Target, limonene-1,2-epoxide hydrolase from Hoyosellaceae: MTSTNTGTVVEFLAALRDRNYEQALSFVTEDVVWHNVSLPKVRGKSRLRQAFVMMDKLAIRFDVQFRNISGDDRAVLTERTDALSLGRLRTEFWVCGTFEFREGKIAVWRDYFDYANMSGALLRGLLGVVLPRREPLSLFASDGIIQRAATPGRDRARD
Starting binder, a 78-residue minibinder: DDDDDFTFPLPFDDDEQLFVKLEDGTLTMRYGGNSVTVDPDGDIYIHRDGRNSSFFFFMLFFAVLYAAARKLEEEEEE

The target is an enzyme that uses water to open the epoxide ring of limonene epoxide. The binder meets it with two elements, its first strand and its long C-terminal helix.

On the target, the strand faces the loop from Ser38 to Arg43 and the helix that carries Arg47, Gln50, Ala51, Val53, Met54, Lys57 and Leu58. The binder's Phe6, Phe8, Leu10 and Phe12 supply hydrophobic contacts here, while its Asp13 forms a salt bridge with the target's Arg43 and hydrogen bonds with Lys41. The binder's helix covers target strands containing Leu84, Leu86, Leu89 and Thr91, and a second target helix with Tyr115, Met118 and Leu122. Its contacts come mostly from Phe55, Phe57, Phe58, Phe61, Phe62 and Leu65. The site is therefore largely hydrophobic, with a basic patch at one edge.

Both the structures and the verdicts below are computed, not measured in a laboratory. Each candidate carries mutations made on the parent, the best design so far, and is compared with it.

The first candidate has alanine in place of Pro11, on the first strand, and proline in place of Arg48, in a loop. It is a better predicted binder, so both mutations enter the parent. Ala11 still packs against the target's Arg47, as Pro11 did, and residue 48 has no steady target contact before or after. Elsewhere, the binder's Val20 gains contact with Leu58, while Ser54 loses its hydrogen bond to Tyr115. These small shifts do not clearly explain the gain.

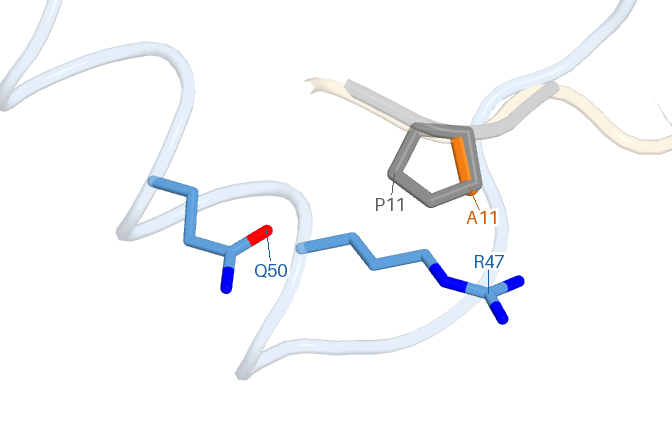
Alanine in place of the binder's Pro11, with the old side chain in gray, the new one in orange and the target's Arg47 and Gln50 in blue. The close-ups each come from a single predicted structure, whose polar contacts are dashed; the text counts only contacts that most of the models share.

The next candidate puts serine in place of Phe12, on the first strand, and leucine in place of Phe57, on the helix. The calculation strongly disfavors it, and the parent stands. In the parent, Phe12 packs against the target's Pro40 and Val42, and Phe57 against Tyr115 and Met118. The model finds no placement it can trust for the variant, so its contacts cannot be read. A likely factor is that both mutations remove an aromatic ring from a hydrophobic contact.

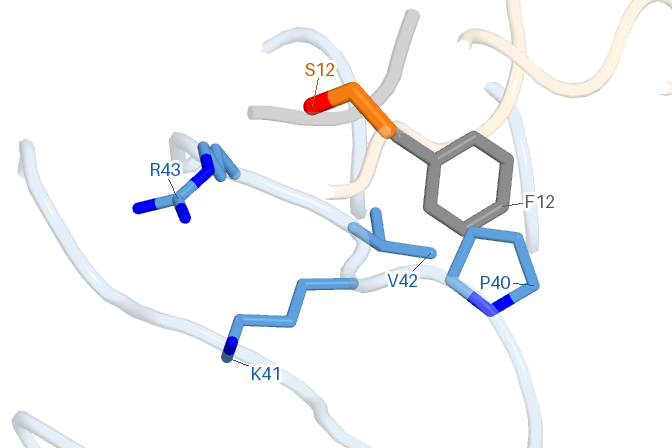
Serine in place of the binder's Phe12, near the target's Pro40, Lys41, Val42 and Arg43.

Isoleucine now takes the place of Val20, on the second strand, together with leucine in place of Phe62, on the helix. The pair is predicted to destabilize the complex, and it is set aside. Ile20 keeps Val20's contacts with the target's Met54 and Leu58. Leu62, however, only grazes Ile60 and loses Leu84, both of which Phe62 packed against. Phe57 also loses Tyr115 and Met118. The smaller side chain at 62 probably leaves less hydrophobic contact, though the two mutations were not separated.

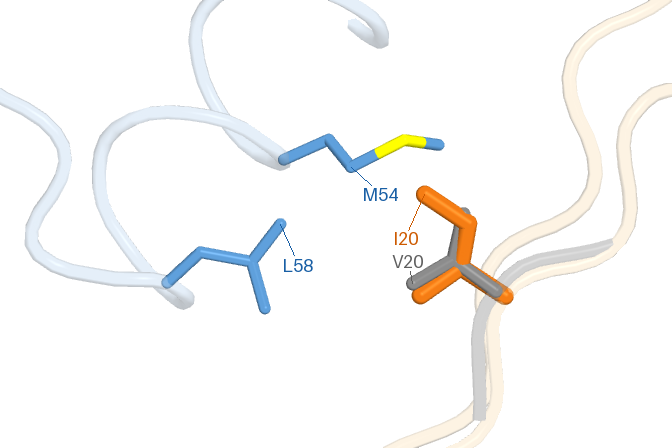
Isoleucine in place of the binder's Val20, near the target's Met54 and Leu58.

Another candidate combines isoleucine in place of Phe6, on the first strand, with lysine in place of Leu65, on the helix. The modelled interface deteriorates badly, and the parent is kept. Ile6 holds on to the target's Lys57 but loses Leu58. Lys65 makes hydrogen bonds to the backbone of Leu84 and Leu89 and to Thr91, and still packs against Leu89, but gives up Leu86. One inference is that these polar contacts do not repay the cost of placing a charge on a mainly hydrophobic surface.

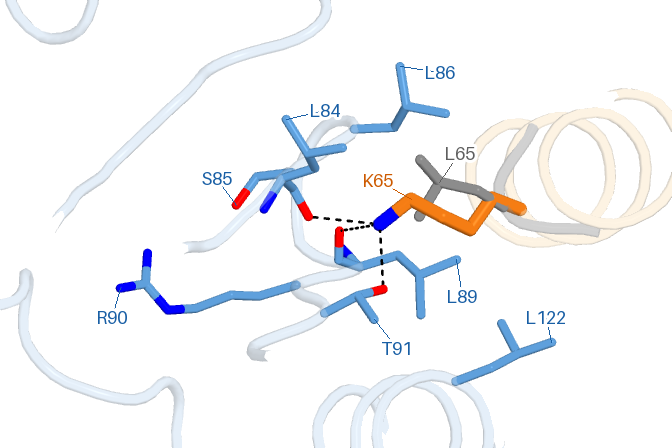
Lysine in place of the binder's Leu65, near the target's Leu84, Ser85, Leu86, Leu89, Arg90, Thr91 and Leu122.

Position 12 is revisited with leucine in place of Phe12, alongside aspartate in place of Leu72, far along the helix. This is a poorer predicted binder, and neither mutation is retained. Leu12 still packs against the target's Pro40 but no longer against Val42. Asp72 exchanges a hydrophobic contact with Val129 for a salt bridge with Arg88. Leu10, itself unchanged, loses Val42 and Ala51. The new salt bridge apparently does not make up for the hydrophobic contact lost.

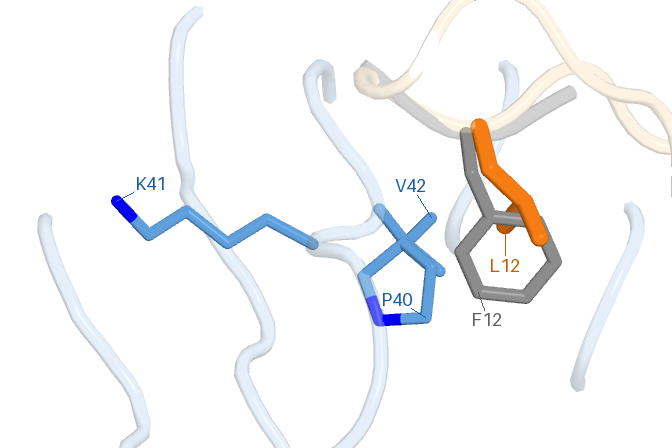
Leucine in place of the binder's Phe12, near the target's Pro40, Lys41 and Val42.

The following candidate has glutamate in place of Ala11, on the first strand, and glycine in place of Ser54, at the start of the helix. It is disfavored by the calculation, and the parent does not change. Glu11 keeps its packing against the target's Arg47 and adds a salt bridge to it. Gly54 merely brushes Ser38 and Leu39, where Ser54 had packed against Ser38 and Tyr115. Glycine has no side chain with which to replace those contacts, which may outweigh the added charge pairing.

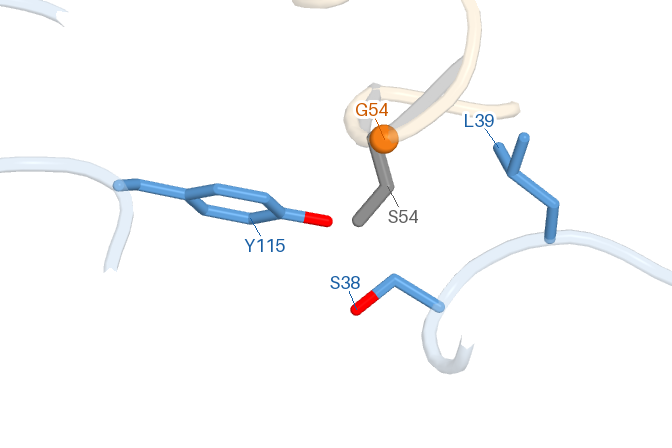
Glycine in place of the binder's Ser54, near the target's Ser38, Leu39 and Tyr115.

Glutamate in place of Phe12 is then paired with tyrosine in place of Phe57. The result is a large predicted loss, and the parent remains as it was. Glu12 has a backbone-to-backbone hydrogen bond with the target's Lys41, but its side chain no longer packs against Pro40 and Val42. Tyr57 hydrogen-bonds to Ser119 and to the backbone of Tyr115 and Ser119, yet loses Met118. A charged side chain is probably a poor substitute for an aromatic ring beside proline and valine.

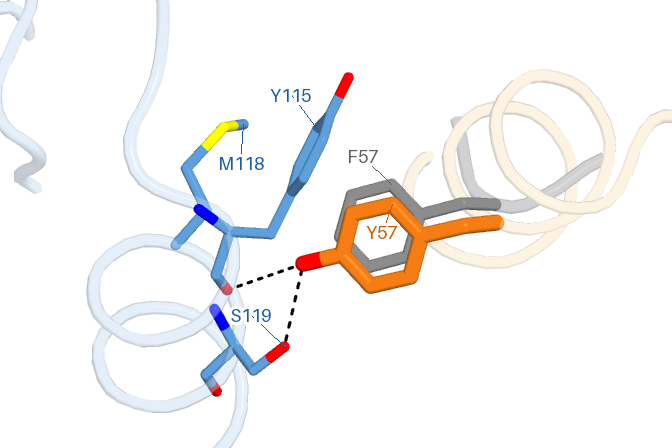
Tyrosine in place of the binder's Phe57, near the target's Tyr115, Met118 and Ser119.

Two milder mutations come next: methionine in place of Tyr31, on the third strand, and isoleucine in place of Val64, on the helix. The complex is predicted to be destabilized, so the parent keeps Tyr31 and Val64. Tyr31 had only grazed the target's Pro40, and Met31 has no steady contact. Ile64 packs against Leu122 just as Val64 did. The losses lie elsewhere: Leu10 no longer meets Val42, Asp14 leaves Pro40, and Asp13 loses its side-chain hydrogen bond to the backbone of Lys41. The direct contacts do not show why.

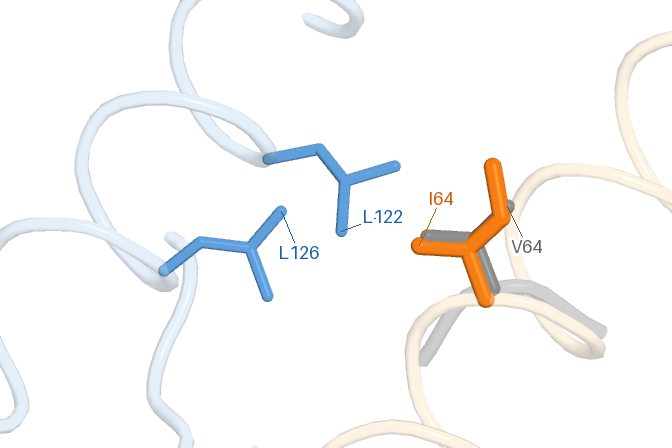
Isoleucine in place of the binder's Val64, near the target's Leu122 and Leu126.

In another candidate, alanine stands in place of Leu10, on the first strand, and histidine in place of Asp13, in the loop that follows. The calculation disfavors it heavily, and the parent survives. Leu10 packs against the target's Val42, Arg47 and Ala51, while Asp13 pairs with Lys41 and Arg43. No trustworthy placement emerges for the variant, so there are no new contacts to compare. Plausibly, the binder misses both the bulk of leucine and the negative charge of aspartate.

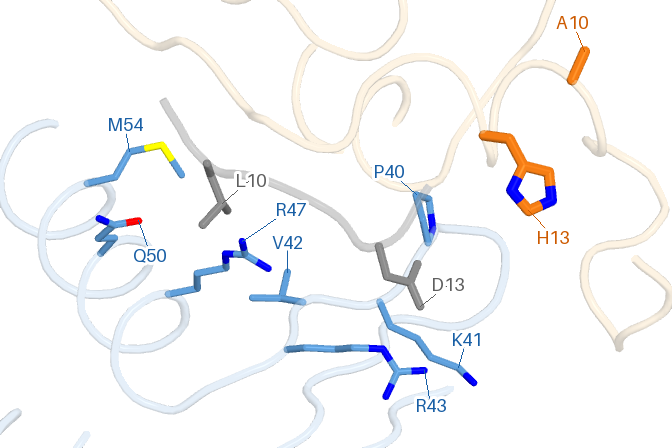
Alanine in place of the binder's Leu10 and histidine in place of its Asp13, laid onto the earlier design's pose, near the target's Pro40, Lys41, Val42, Arg43, Arg47, Gln50 and Met54.

Tyrosine in place of Phe12 is tried with valine in place of Phe58, on the helix. The modelled interface is much poorer, and the mutations are dropped. Tyr12 keeps the target's Pro40 and Val42 and adds Lys41. Val58 keeps only Leu39, whereas Phe58 also packed against Phe113, Tyr115 and Met118. The loss of an aromatic ring at 58 is the likelier source of trouble, but the pairing leaves this unproven.

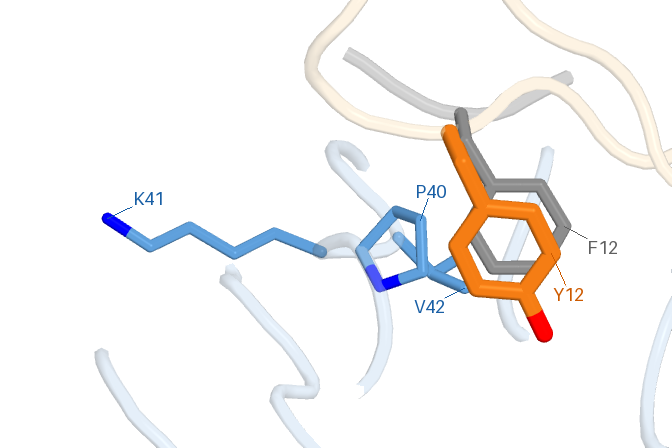
Tyrosine in place of the binder's Phe12, near the target's Pro40, Lys41 and Val42.

Alanine in place of Leu10 returns, now with proline in place of Ala69, within the helix. Again the predicted loss is large, and the parent is unchanged. Ala69 had packed against the target's Leu86. As the model offers no reliable placement, the new contacts remain unknown. Proline commonly disrupts helices, which may contribute here, as may the smaller side chain at 10.

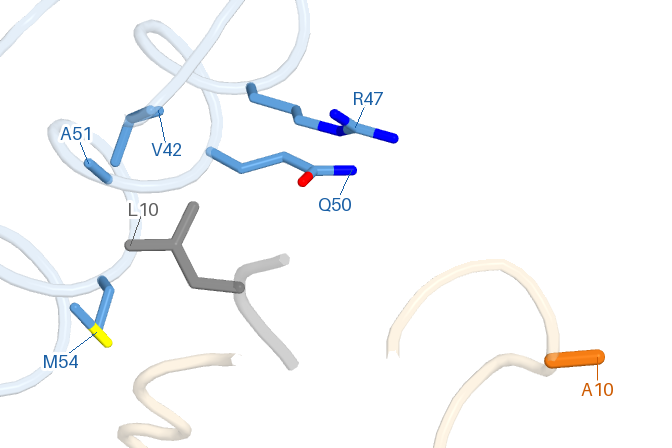
Alanine in place of the binder's Leu10, laid onto the earlier design's pose, near the target's Val42, Arg47, Gln50, Ala51 and Met54.

The next pair is asparagine in place of Phe8, on the first strand, and methionine in place of Phe61, on the helix. It is a far poorer predicted binder, and the parent carries on. Phe8 had packed against the target's Val53, Met54 and Lys57; at Asn8 only a hydrogen bond from the binder's backbone to Gln50 remains. Met61 keeps Leu122 but loses Thr91 and Met118. Small, polar asparagine probably cannot replace the hydrophobic surface of phenylalanine.

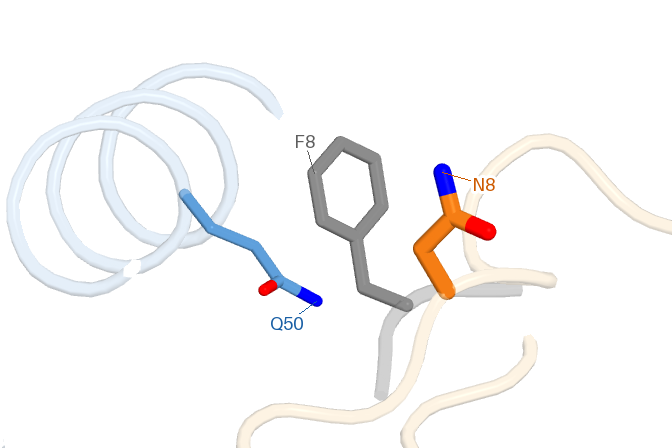
Asparagine in place of the binder's Phe8, with the old binder laid onto the new pose, near the target's Gln50.

Now tyrosine replaces Phe55, near the start of the helix, and isoleucine replaces Leu65. The complex is predicted to be strongly destabilized, and both mutations are discarded. Yet Tyr55 keeps the contacts of Phe55 with the target's Leu39 and Pro40, and Ile65 retains Leu86 and Leu89 while adding Thr91 and Leu122. The only loss noted is Val20's contact with Leu58. The contacts do not explain so large a drop.

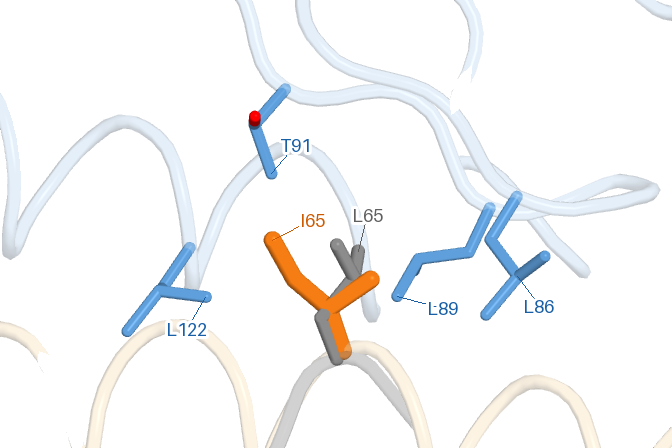
Isoleucine in place of the binder's Leu65, near the target's Leu86, Leu89, Thr91 and Leu122.

Asparagine in place of Ser54 is combined with histidine in place of Ala68, also on the helix. This is a predicted loss, and the parent holds. Asn54 still packs against the target's Ser38 and hydrogen-bonds to its backbone, but loses Tyr115. His68 packs against Gly125 and hydrogen-bonds to its backbone, where Ala68 had lightly touched Leu89 and Leu126. Phe8 loses Met54, and Phe58 loses Phe113. The added polar contacts seem not to offset the packing lost.

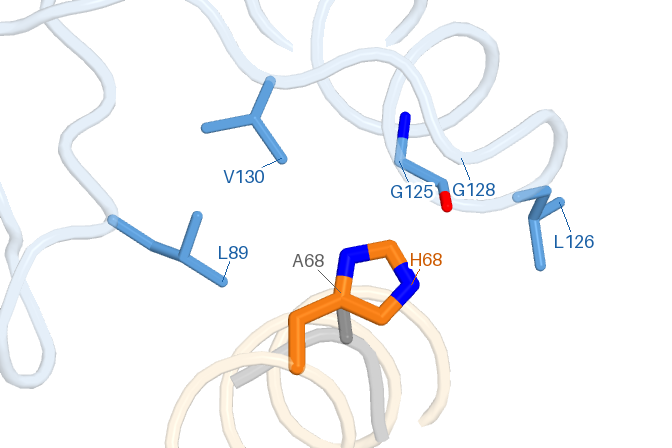
Histidine in place of the binder's Ala68, near the target's Leu89, Gly125, Leu126, Gly128 and Val130.

Tyrosine then takes the place of both Phe55 and Phe58. The calculation disfavors the pair by a wide margin, and the two phenylalanines stay. Tyr55 once more keeps Leu39 and Pro40 of the target. Tyr58 gains a hydrogen bond to Ser38 and retains Leu39, Tyr115 and Met118, but loses Phe113. The added hydroxyl groups may be costly in such hydrophobic surroundings.

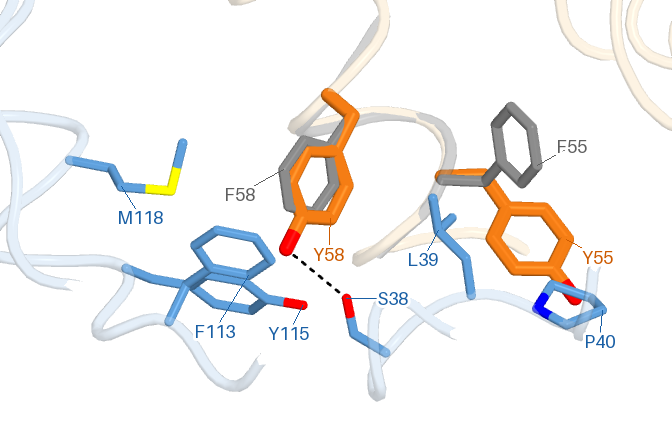
Tyrosine in place of the binder's Phe58 and Phe55, near the target's Ser38, Leu39, Pro40, Phe113, Tyr115 and Met118.

Tyrosine is next placed at two distant positions, in place of Leu10 on the first strand and of Glu76 near the end of the helix. The modelled interface deteriorates sharply, and the parent is retained. Tyr10 keeps the target's Val42, Arg47 and Ala51, adds Gln50, and hydrogen-bonds to the backbone of Arg47. Tyr76 packs against Arg88 but cannot form the salt bridge that Glu76 made. That loss alone seems a thin explanation for so marked a result.

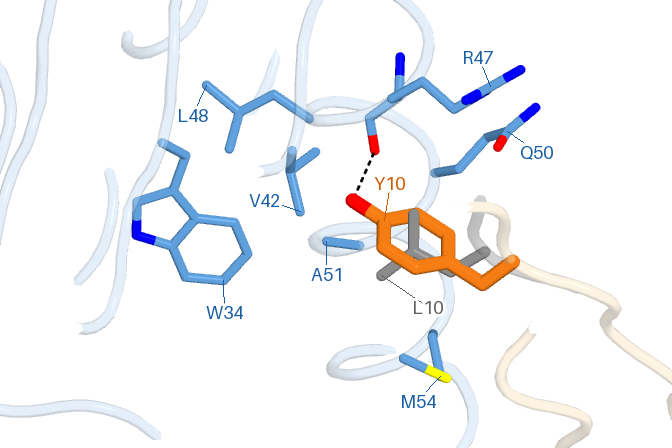
Tyrosine in place of the binder's Leu10, near the target's Trp34, Val42, Arg47, Leu48, Gln50, Ala51 and Met54.

Methionine replaces both Phe55 and Leu65 on the helix. The pair is predicted to stabilize the complex, and the parent now includes Met55 and Met65. Met55 keeps the target's Leu39 but gives up Pro40. Met65 exchanges Leu86 for Leu84, Ser85 and Thr91 while keeping Leu89, and nearby Ala68 also comes to pack against Leu89. Methionine's long, flexible, hydrophobic side chain may suit this surface, although the gain cannot be assigned to either position.

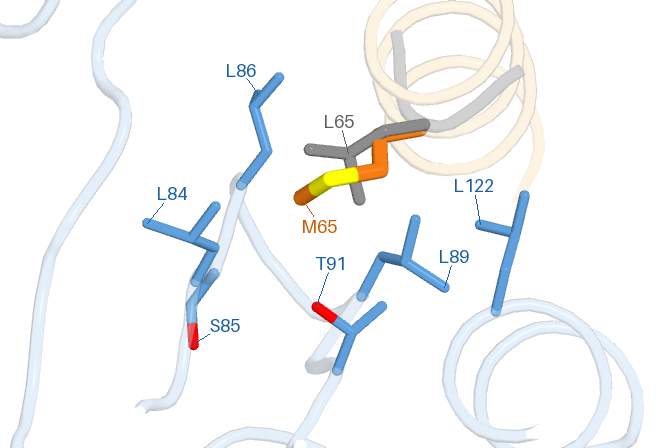
Methionine in place of the binder's Leu65, near the target's Leu84, Ser85, Leu86, Leu89, Thr91 and Leu122.

On this new parent, glutamine takes the place of Asp13 and tryptophan that of Glu76. The candidate is a poorer predicted binder, so neither mutation is adopted. Gln13 keeps its backbone hydrogen bond with the target's Lys41 and makes one to Arg43, but loses the salt bridge to Arg43 and the side-chain hydrogen bond to the backbone of Lys41. Trp76 packs against Arg88, which Glu76 only grazes in this parent. Neutral glutamine cannot supply aspartate's charge, a probable part of the loss.

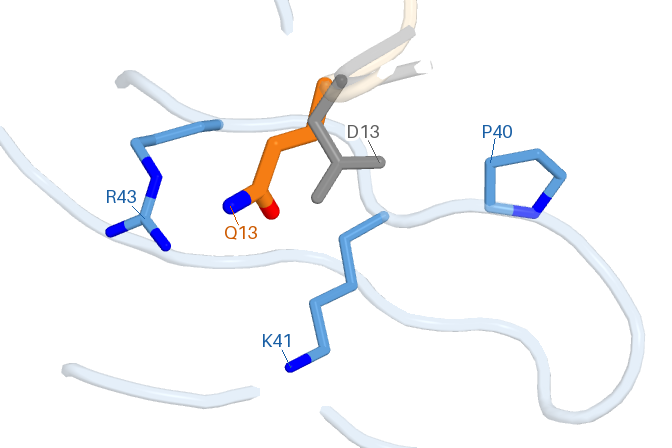
Glutamine in place of the binder's Asp13, near the target's Pro40, Lys41 and Arg43.

The best design overall is thus the starting binder with Ala11, Pro48, Met55 and Met65: DDDDDFTFPLAFDDDEQLFVKLEDGTLTMRYGGNSVTVDPDGDIYIHPDGRNSSMFFFMLFFAVMYAAARKLEEEEEE

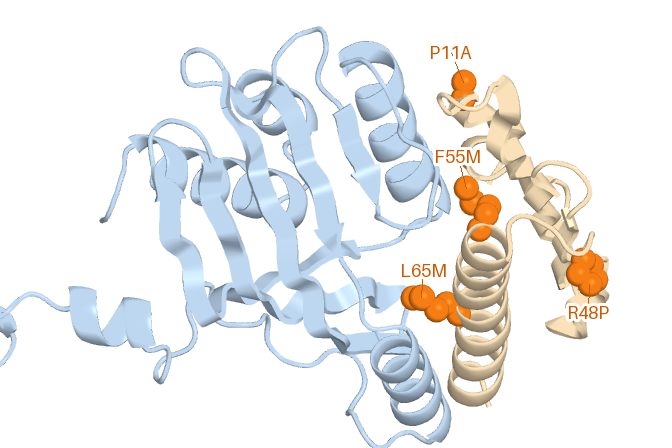
The whole final complex, with the target in pale blue, the binder in pale orange and the side chains that differ from the start as orange spheres.

What does this target want from a binder? On the first strand, the predictions favor hydrophobic side chains: phenylalanine at 6, 8 and 12, and leucine at 10. At 12, serine, leucine, glutamate and tyrosine all appear in losing candidates, as do alanine and tyrosine at 10. Every one of them came with a second mutation, so the pattern is suggestive, not proof. Beside them, alanine is favored at 11, and aspartate at 13 suits the basic Lys41 and Arg43.

On the helix, the predictions favor keeping phenylalanine at 57, 58, 61 and 62, facing Tyr115, Met118, Leu122 and the neighboring hydrophobic residues. Methionine at 55 and 65 is favored as a pair. Tyrosine at 55, and lysine or isoleucine at 65, occur only in candidates with large predicted losses, again always in company.

The main thing to avoid is giving up hydrophobic packing for a polar contact. Several losing candidates gained hydrogen bonds or a salt bridge, so a new polar contact is no assurance of a better design. Nor is preserved packing, as the candidate with Tyr55 and Ile65 shows. Proline within the helix also looks risky, though it was tried only beside a mutation at Leu10.